Biochemist: The target is a histidine kinase, possibly just one domain of it: MSVEDHATLHPLSLGDDTTLGQYRVDLATDTWWWSAETYRLHGFEPGDVVPTTSLVLAHKHPDDRDRVRDVLERARRDGAPFSSLHRIMDARGRERVLVLVGQGRRDRATGQVVELLGYFVDVTRPVRTQAGLQAQRDIAAAADSRRPIEQAKGVVAAAFGVAPEQAFAVLKRVSNDRNVRLRDLARQVVEEGTRPDADRVDRVAALLS

Our starting design is a 73-residue minibinder: EPYSEEEVRELMREIVRKLGAEPVVRNPEMQVNLINAIAGYYAPLTPEERKRVEELAREALEEAKEEYERRRR

Modelled complex:
Amino acid sequence: MSVEDHATLHPLSLGDDTTLGQYRVDLATDTWWWSAETYRLHGFEPGDVVPTTSLVLAHKHPDDRDRVRDVLERARRDGAPFSSLHRIMDARGRERVLVLVGQGRRDRATGQVVELLGYFVDVTRPVRTQAGLQAQRDIAAAADSRRPIEQAKGVVAAAFGVAPEQAFAVLKRVSNDRNVRLRDLARQVVEEGTRPDADRVDRVAALLS
Amino acid sequence: EPYSEEEVRELMREIVRKLGAEPVVRNPEMQVNLINAIAGYYAPLTPEERKRVEELAREALEEAKEEYERRRR
């Protein structure tokens, strides 16, 4: 099925098509037509909004917005087929990953590109399955490591009367010298430094000697 | 690394599945645009990383094209 002949396209089944939506854009008026599926991909029902280029770009993740704008601007000038893969934030606050596929249609009389038409394709699930699992593991590992280290910096700074940078340098040096993971040393420092007794400073010093 | 090799392959496979293999196979410009769209999604990339992402996306696309041709025989 060709994108350039969308006038003969059959709508996708409502029960099967939350992952693909159709669009057209009148470039003179900046008026978008969205299929029902396209509204739902953006977290709306038909009639909730009047789609415009500003609305479409506002839904793009800030880091992807300029790339999508550039793709649409080039398409407006030359009408050539285009694609862009980018993140959006839907109206319900969910992040989705969409492919924007399309091309321009030229007015026969003027030769100008007057319409863009094509599809939004939802590829959130494949991206979420692979990257999301890895990102969650990486974030959890980093957060787990960082919290004890930050707490240990405070304990060492207080115990030795030094600036946090100096406390961190001590932790790094001891970790390297003993070939012990920094987070494991930090956990020990926090455990000794948060016990409520008078000897905690000496115990922290002993751990780091 | 800024990308997963399996994710790149799965992206192209899913795109082709949802668009339909025939329109993608019949449109070489769309094929190039889809490869570039995937690479742009992972930007910024070093030139070496970009070449690798493009290779992965192209490999997955060629596999999908071969499957389409096999089913038509």
């Amino acid at each position: 099925m060709s994108v350039e002949d969308h006038a003969t396209l059959h709508p996708l089944s409502l029960g099967d098509d939350t992952t693909l939506g159709q669009y057209r854009v009148d470039l003179a008026t900046d008026t978008w037509w969205w299929s029902a599926e396209t509204y739902r991909l953006h977290g709306f029902e038909p009639g909730d909004v009047v789609p415009t280029t500003s609305l479409v770009l506002a839904h793009k993740h800030p880091d992807d917005r300029d790339r999508v704008r550039d793709v649409l601007e080039r398409a407006r000038r030359d009408g050539a087929p285009f694609s862009s893969l980018h993140r959006i934030m839907d109206a319900r606050g969910r992040e989705r990953v969409l492919v924007l596929v399309g091309q321009g249609r030229r007015d026969r009389a003027t030769g100008q590109v007057v319409e863009l038409l094509g599809y939004f394709v939802d590829v959130t699930r494949p991206v979420r399955t692979q990257a999301g699992l890895q990102a969650q593991r990486d974030i959890a590992a980093a957060a787990d490591s960082r919290r004890p280290i930050e707490q240990a910096k405070g304990v060492v700074a207080a115990a030795f009367g030094v600036a946090p940078e100096q406390a961190f340098a001590v932790l790094k040096r001891v970790s390297n010298d003993r070939n012990v993971r920094l987070r494991d040393l930090a956990r020990q420092v926090v455990e000794e430094g948060t016990r409520p007794d008078a000897d905690r400073v000496d115990r922290v010093a002993a751990l780091l000697s | 690394e800024p990308y997963s090799e399996e994710e790149v392959r799965e992206l192209m496979r899913e795109i082709v599945r949802k668009l339909g293999a025939e329109p993608v196979v019949r449109n070489p410009e769309m094929q190039v645009n889809l490869i570039n769209a995937i690479a742009g999604y992972y930007a910024p990339l070093t030139p070496e990383e970009r070449k690798r992402v493009e290779e992965l996306a192209r490999e997955a696309l060629e596999e999908a094209k071969e499957e389409y041709e096999r089913r038509r025989r």

Where does it sit?

Structural biologist: Mainly against the target's strands. Binder helix 1 covers target Val99, Val101, Val121 and the loop holding Val123 to Val127, while helix 3 follows target Pro81 to Arg87 and reaches Arg67. All structures and binding changes here are computed, with no measurement to confirm them.

Biochemist: Each trial is compared with the best design so far, the template. Does L34Y bind more tightly or more loosely than the start?

Structural biologist: Far more loosely, by prediction. Binder Leu34, on helix 3, only grazes target Ser83, Val99 and Val101. The tyrosine variant cannot be placed reliably, perhaps because its larger ring has no room.

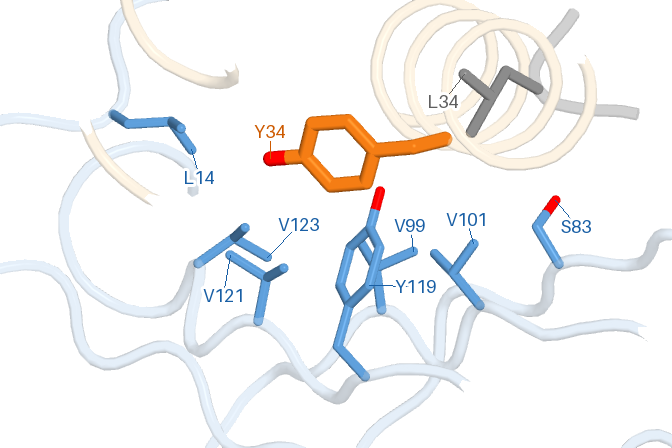
L34Y near target Ser83, Val99 and Val101, with the old side chain gray, the new one orange and target residues blue. The close-ups each come from a single predicted structure, whose polar contacts are dashed; the text counts only contacts that most of the models share.

Biochemist: Would E14W tighten or loosen the grip?

Structural biologist: Loosen it, in the model. On helix 1, Trp14 keeps the glutamate's contacts with target Val123 and Pro126, adding Arg125 and a hydrogen bond to the Asp122 backbone. But binder Lys18 loses its own bond to that backbone, which may outweigh the gains.

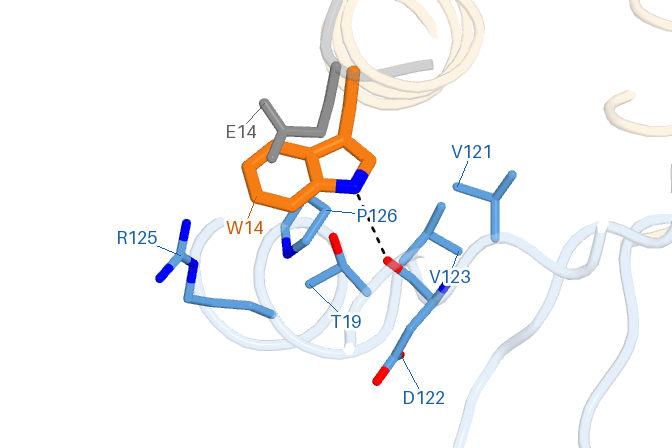
E14W beside target Asp122, Val123, Arg125 and Pro126.

Biochemist: Is binding diminished with G40D and Y41L together?

Structural biologist: Yes, predicted binding falls sharply. In the template's helix 3, the Gly40 backbone hydrogen-bonds to target Arg67, and binder Tyr41 lies against target Leu85, His86, Arg87 and Val97. The variant has no dependable pose, and this trial cannot separate the substitutions.

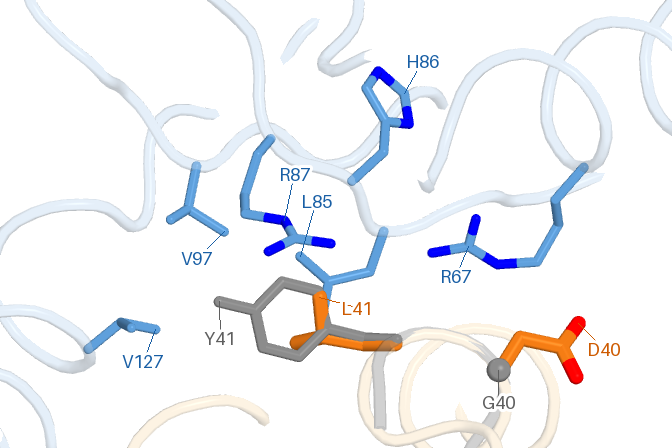
G40D and Y41L laid onto the template's pose, near target Arg67, Leu85 and Arg87.

Biochemist: Does N33Y with Y41Q bind more tightly or more loosely?

Structural biologist: Much more loosely, the prediction says. Binder Asn33, on helix 3, normally hydrogen-bonds to the backbone of target Pro81 and touches Phe82. Replacing both it and the binder's Tyr41 leaves no convincing placement; either change could be responsible.

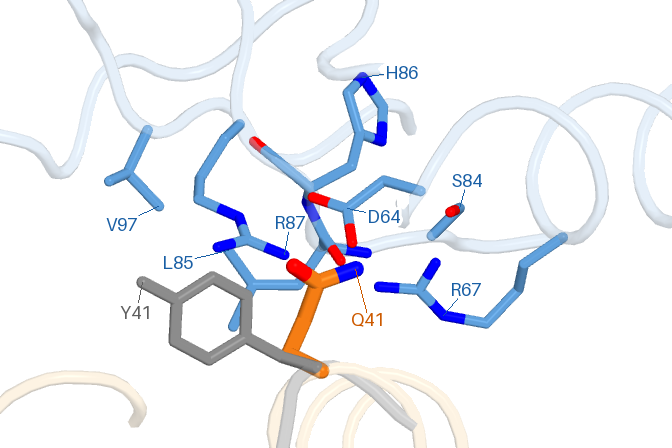
Y41Q laid onto the template's pose, near target Leu85, His86, Arg87 and Val97.

Biochemist: Would E1M tighten or loosen the grip?

Structural biologist: Tighten it, as modelled, so E1M enters the template. The binder's terminal Glu1 has no lasting target contact, whereas methionine brushes target Arg87. So light a touch hardly explains the gain.

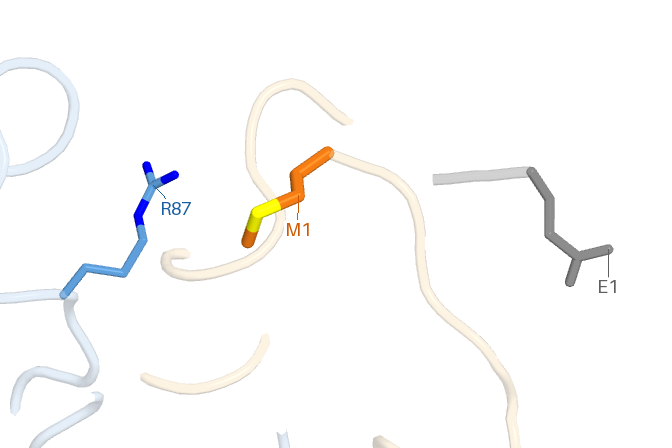
E1M near target Arg87, with the old binder laid onto the new pose.

Biochemist: Is binding diminished by E7H?

Structural biologist: Yes, it is predicted to weaken. Binder Glu7, on helix 1, rests against target Gln130. Histidine adds a hydrogen bond there and reaches target Val127, but binder Leu11 loses Val127. Giving up that hydrophobic contact may be a poor trade.

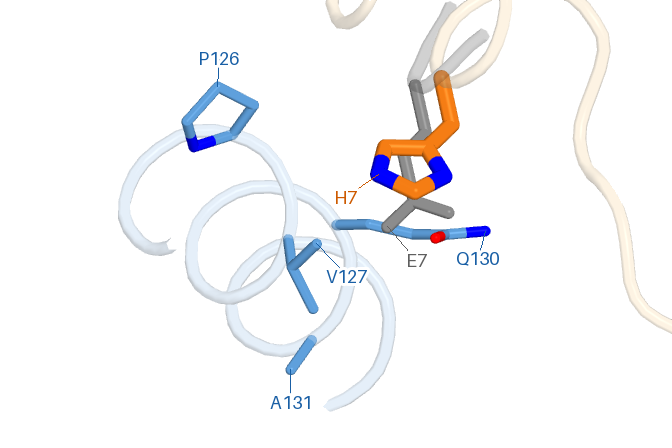
E7H beside target Val127 and Gln130.

Biochemist: Does K18R bind more tightly or more loosely?

Structural biologist: More loosely, by prediction. At this helix 1 position, both side chains hydrogen-bond to target Thr19 and lean on Val121, but arginine loses the bond to the target's Asp122 backbone. The charge is unchanged, so lysine's smaller tip probably fits better.

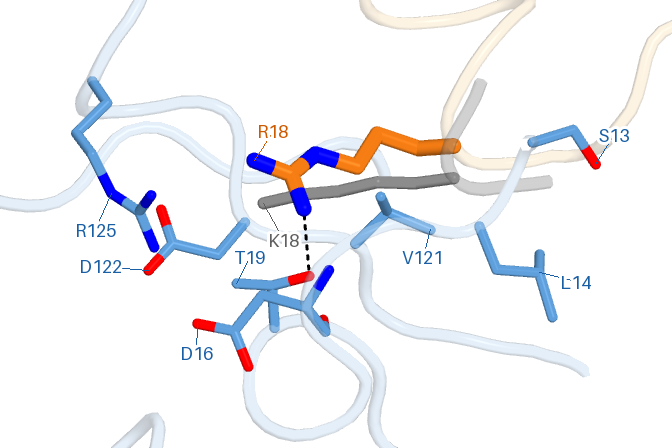
K18R among target Thr19, Val121 and Asp122.

Biochemist: Would G40W with Y41F tighten or loosen the grip?

Structural biologist: Loosen it, in the model. Binder Trp40 lies against target Arg67, without glycine's backbone hydrogen bond. Binder Phe41 keeps tyrosine's neighbours but lacks its hydroxyl. The pair alone cannot show which difference matters.

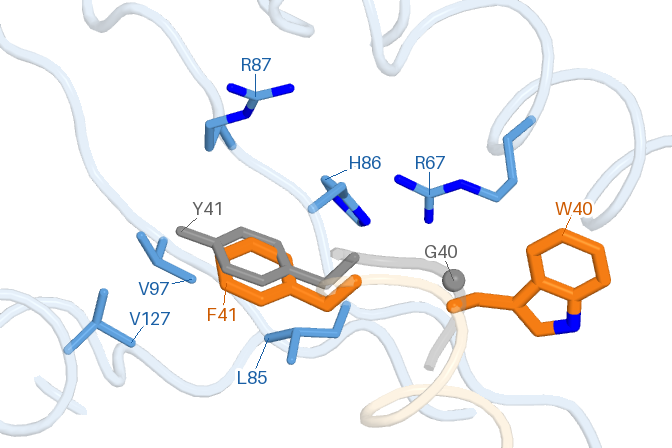
G40W and Y41F beside target Arg67, Leu85, His86 and Arg87.

Biochemist: Is binding diminished in the Y41D variant?

Structural biologist: Yes, computed binding drops. Aspartate forms a salt bridge with target Arg67 and a hydrogen bond to the Leu85 backbone, but abandons His86, Arg87 and Val97. The pose shifts, bringing binder Leu19, Met30 and Tyr42 against target Tyr119, Val101 and Leu85, respectively. Apparently these gains cannot replace the ring.

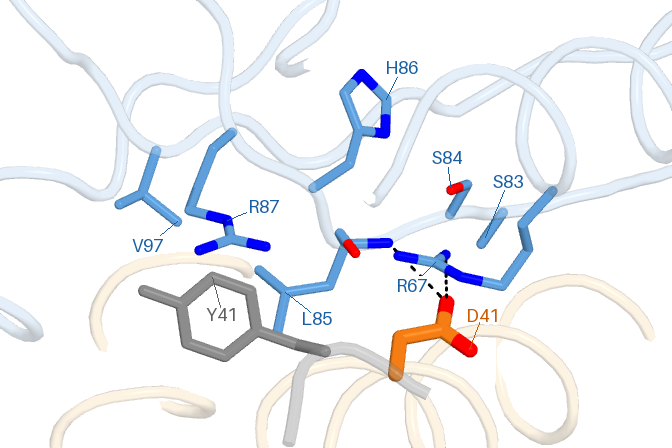
Y41D near target Arg67, Leu85 and Arg87.

Biochemist: And G20F with I38M, tighter or looser?

Structural biologist: Far looser, by prediction, with no trustworthy pose. In the template, Gly20 sits in a loop without sustained target contact, and Ile38, on helix 3, meets target Leu85. The loop may need glycine's flexibility, or methionine may fit poorly.

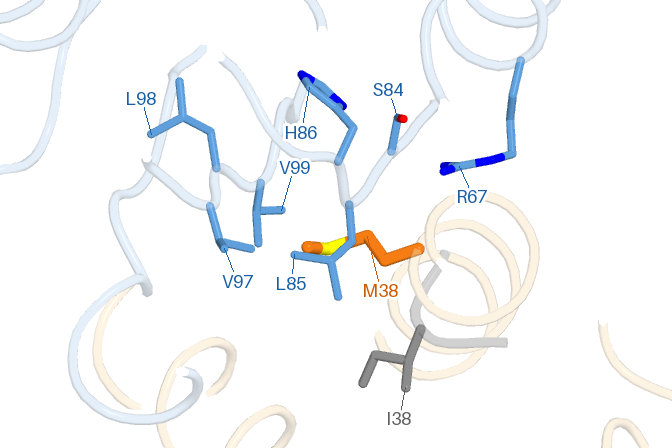
I38M laid onto the template's pose, near target Leu85 and Val99.

Biochemist: Would E6G tighten or loosen the grip?

Structural biologist: Neither, likely; the prediction is about level. Glycine drops this helix 1 position's contact with target Gln130. Binder Glu7 trades that same partner for a salt bridge with target Arg125, while binder Leu11 and Glu14 lose target Val127 and Pro126, respectively. The changes may offset each other.

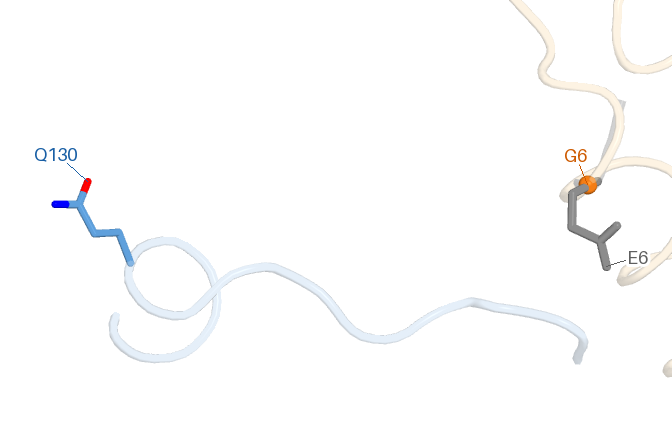
E6G near target Gln130.

Biochemist: Is binding diminished by E6H?

Structural biologist: No, it is predicted to stay about the same. Histidine also lets go of target Gln130, suggesting that binder Glu6 contributes little there. Neither substitution is kept.

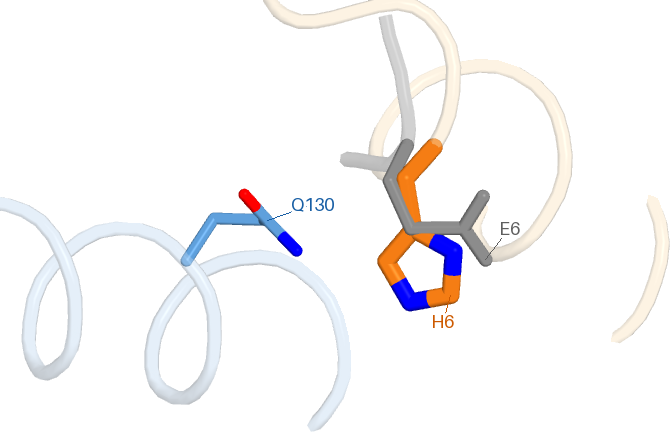
E6H near target Gln130.

Biochemist: Does P23A bind more tightly or more loosely?

Structural biologist: About as well, as computed, so the template stands. Binder Pro23, on helix 2, only skims target Thr8, and alanine finds no steady partner. Binder Glu7 and Leu11 lose target Gln130 and Val127, respectively, at little apparent cost.

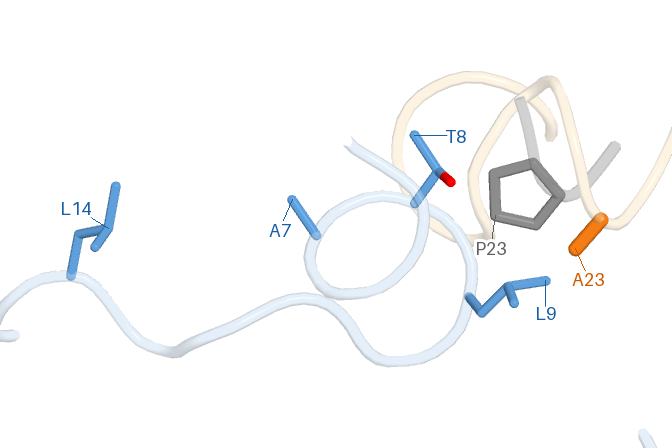
P23A near target Thr8 and Leu9.

Biochemist: Would Y41F alone tighten or loosen the grip?

Structural biologist: Loosen it, the model says. Phenylalanine still meets target Leu85, His86, Arg87 and Val97, so the contacts don't explain the loss. The hydroxyl seems to matter, though no hydrogen bond from it appears.

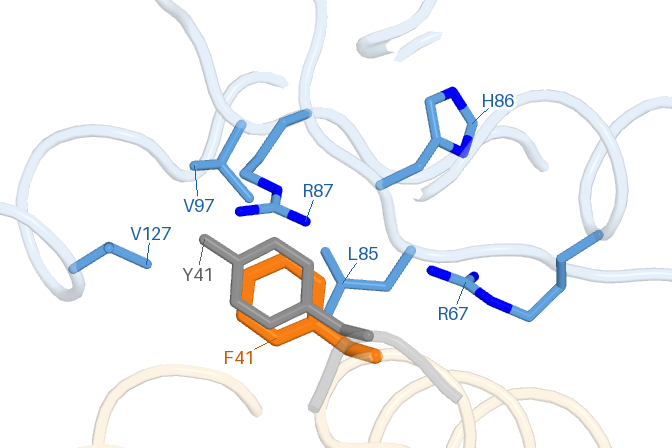
Y41F against target Leu85, His86, Arg87 and Val97.

Biochemist: Is binding diminished with E6M and P23F together?

Structural biologist: No, predicted binding is enhanced, and both join E1M in the template. Binder Met6 keeps the contact with target Gln130, while binder Phe23 settles against target Leu9 and His10, beyond proline's reach. Burying the ring plausibly helps, but neither substitution is tried alone.

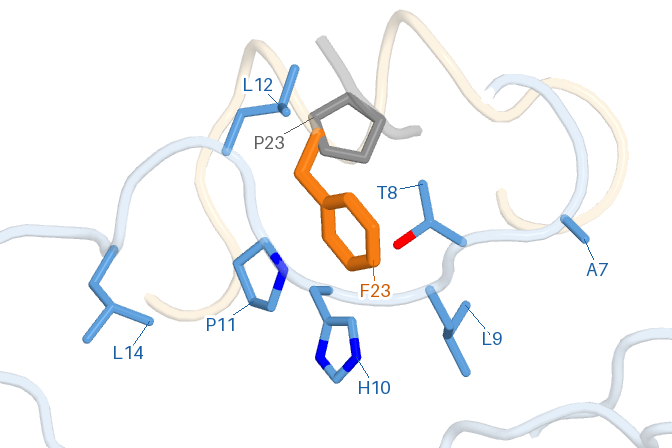
P23F beside target Thr8, Leu9 and His10.

Biochemist: Does Y41L bind more tightly or more loosely than this template?

Structural biologist: Far more loosely, by prediction, and no reliable pose emerges. Leucine is hydrophobic, but its branched shape probably cannot mimic a flat ring across target Leu85, His86, Arg87 and Val97. This substitution could account for the earlier loss alongside G40D.

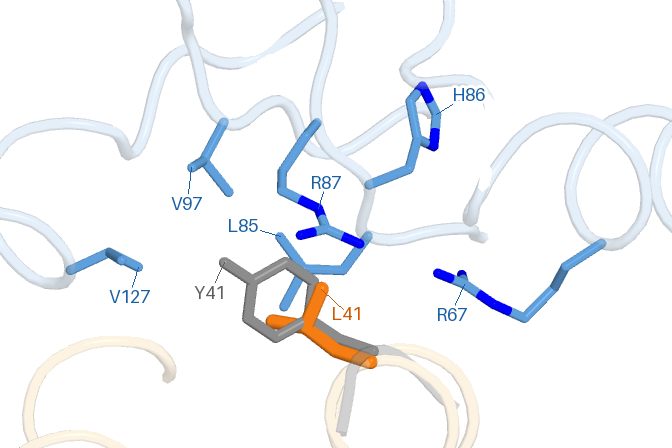
Y41L laid onto the template's pose, near target Leu85, His86, Arg87 and Val97.

Biochemist: Would G40D alone tighten or loosen the grip?

Structural biologist: Tighten it, as modelled, and the template takes it up. Aspartate rests against target Arg67 in place of glycine's backbone hydrogen bond, while binder Asn33 loses target Phe82. Opposite charges may help, although no salt bridge appears. A losing pair can thus conceal a useful substitution.

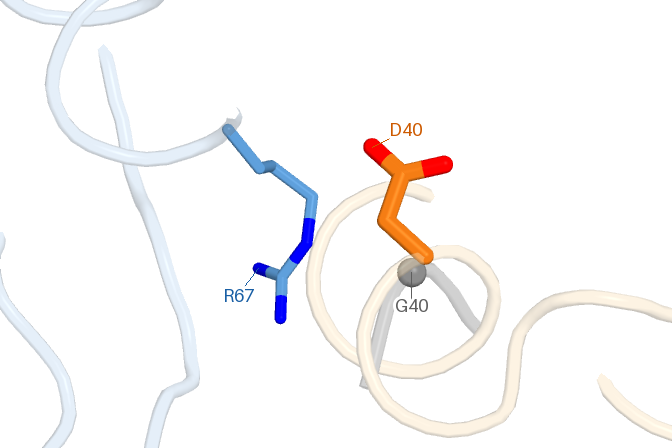
G40D beside target Arg67.

Biochemist: Is binding diminished in the A37V variant?

Structural biologist: Yes, greatly, according to the prediction. Binder Ala37, on helix 3, sits against target Ser83 and Ser84. Valine also reaches target Leu85, but binder Phe23 loses target Leu9. A branched side chain may wedge this close approach apart, and valine also suits helices less well.

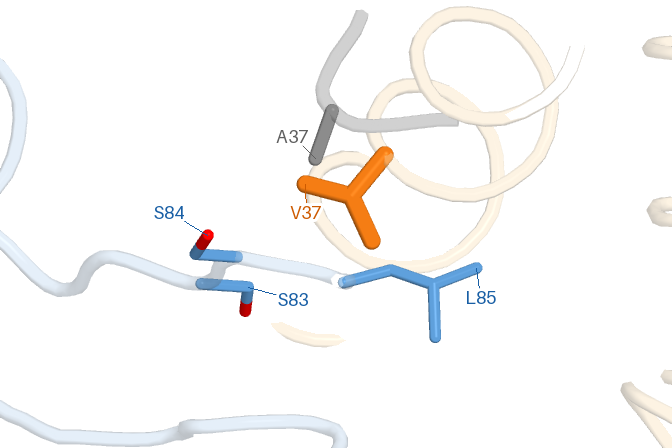
A37V against target Ser83, Ser84 and Leu85.

Biochemist: Which design ranks best overall?

Structural biologist: The one carrying E1M, E6M, P23F and G40D, predicted to bind far better than the start, with a confidently modelled interface: MPYSEMEVRELMREIVRKLGAEFVVRNPEMQVNLINAIADYYAPLTPEERKRVEELAREALEEAKEEYERRRR

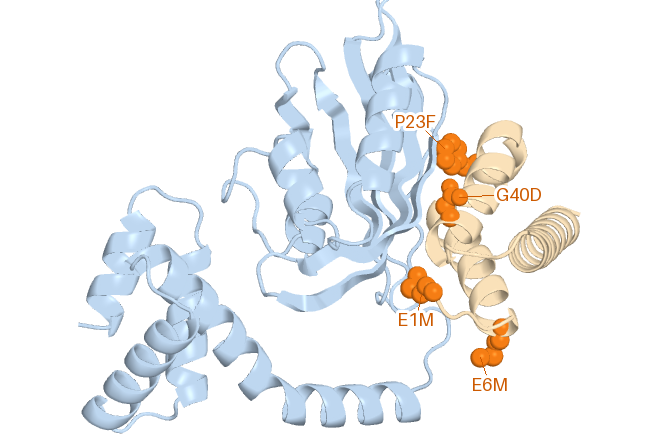
The final complex, with the target pale blue, the binder pale orange and the side chains changed by E1M, E6M, P23F and G40D as orange spheres.

Biochemist: So what does this target want from a binder?

Structural biologist: On binder helix 3, the predictions favor tyrosine at 41 against target Leu85 to Arg87 and Val97, a small alanine at 37, and aspartate at 40 beside target Arg67. On helix 1, they favor lysine at 18, bonded to the target's Asp122 backbone. Binder Leu11, Ile15 and Leu19 cover the target's valines, and binder Asn33 and Ile38 meet target Pro81 and Leu85, though none is varied alone.

They also favor methionine at binder position 1 and, as a pair, methionine at 6 with phenylalanine at 23, near target Leu9. They disfavor extra bulk at binder positions 34 and 37, arginine at 18, and every replacement tried for Tyr41. Histidine at 7 and tryptophan at 14 also rank lower, each gaining contacts while a neighbour loses one.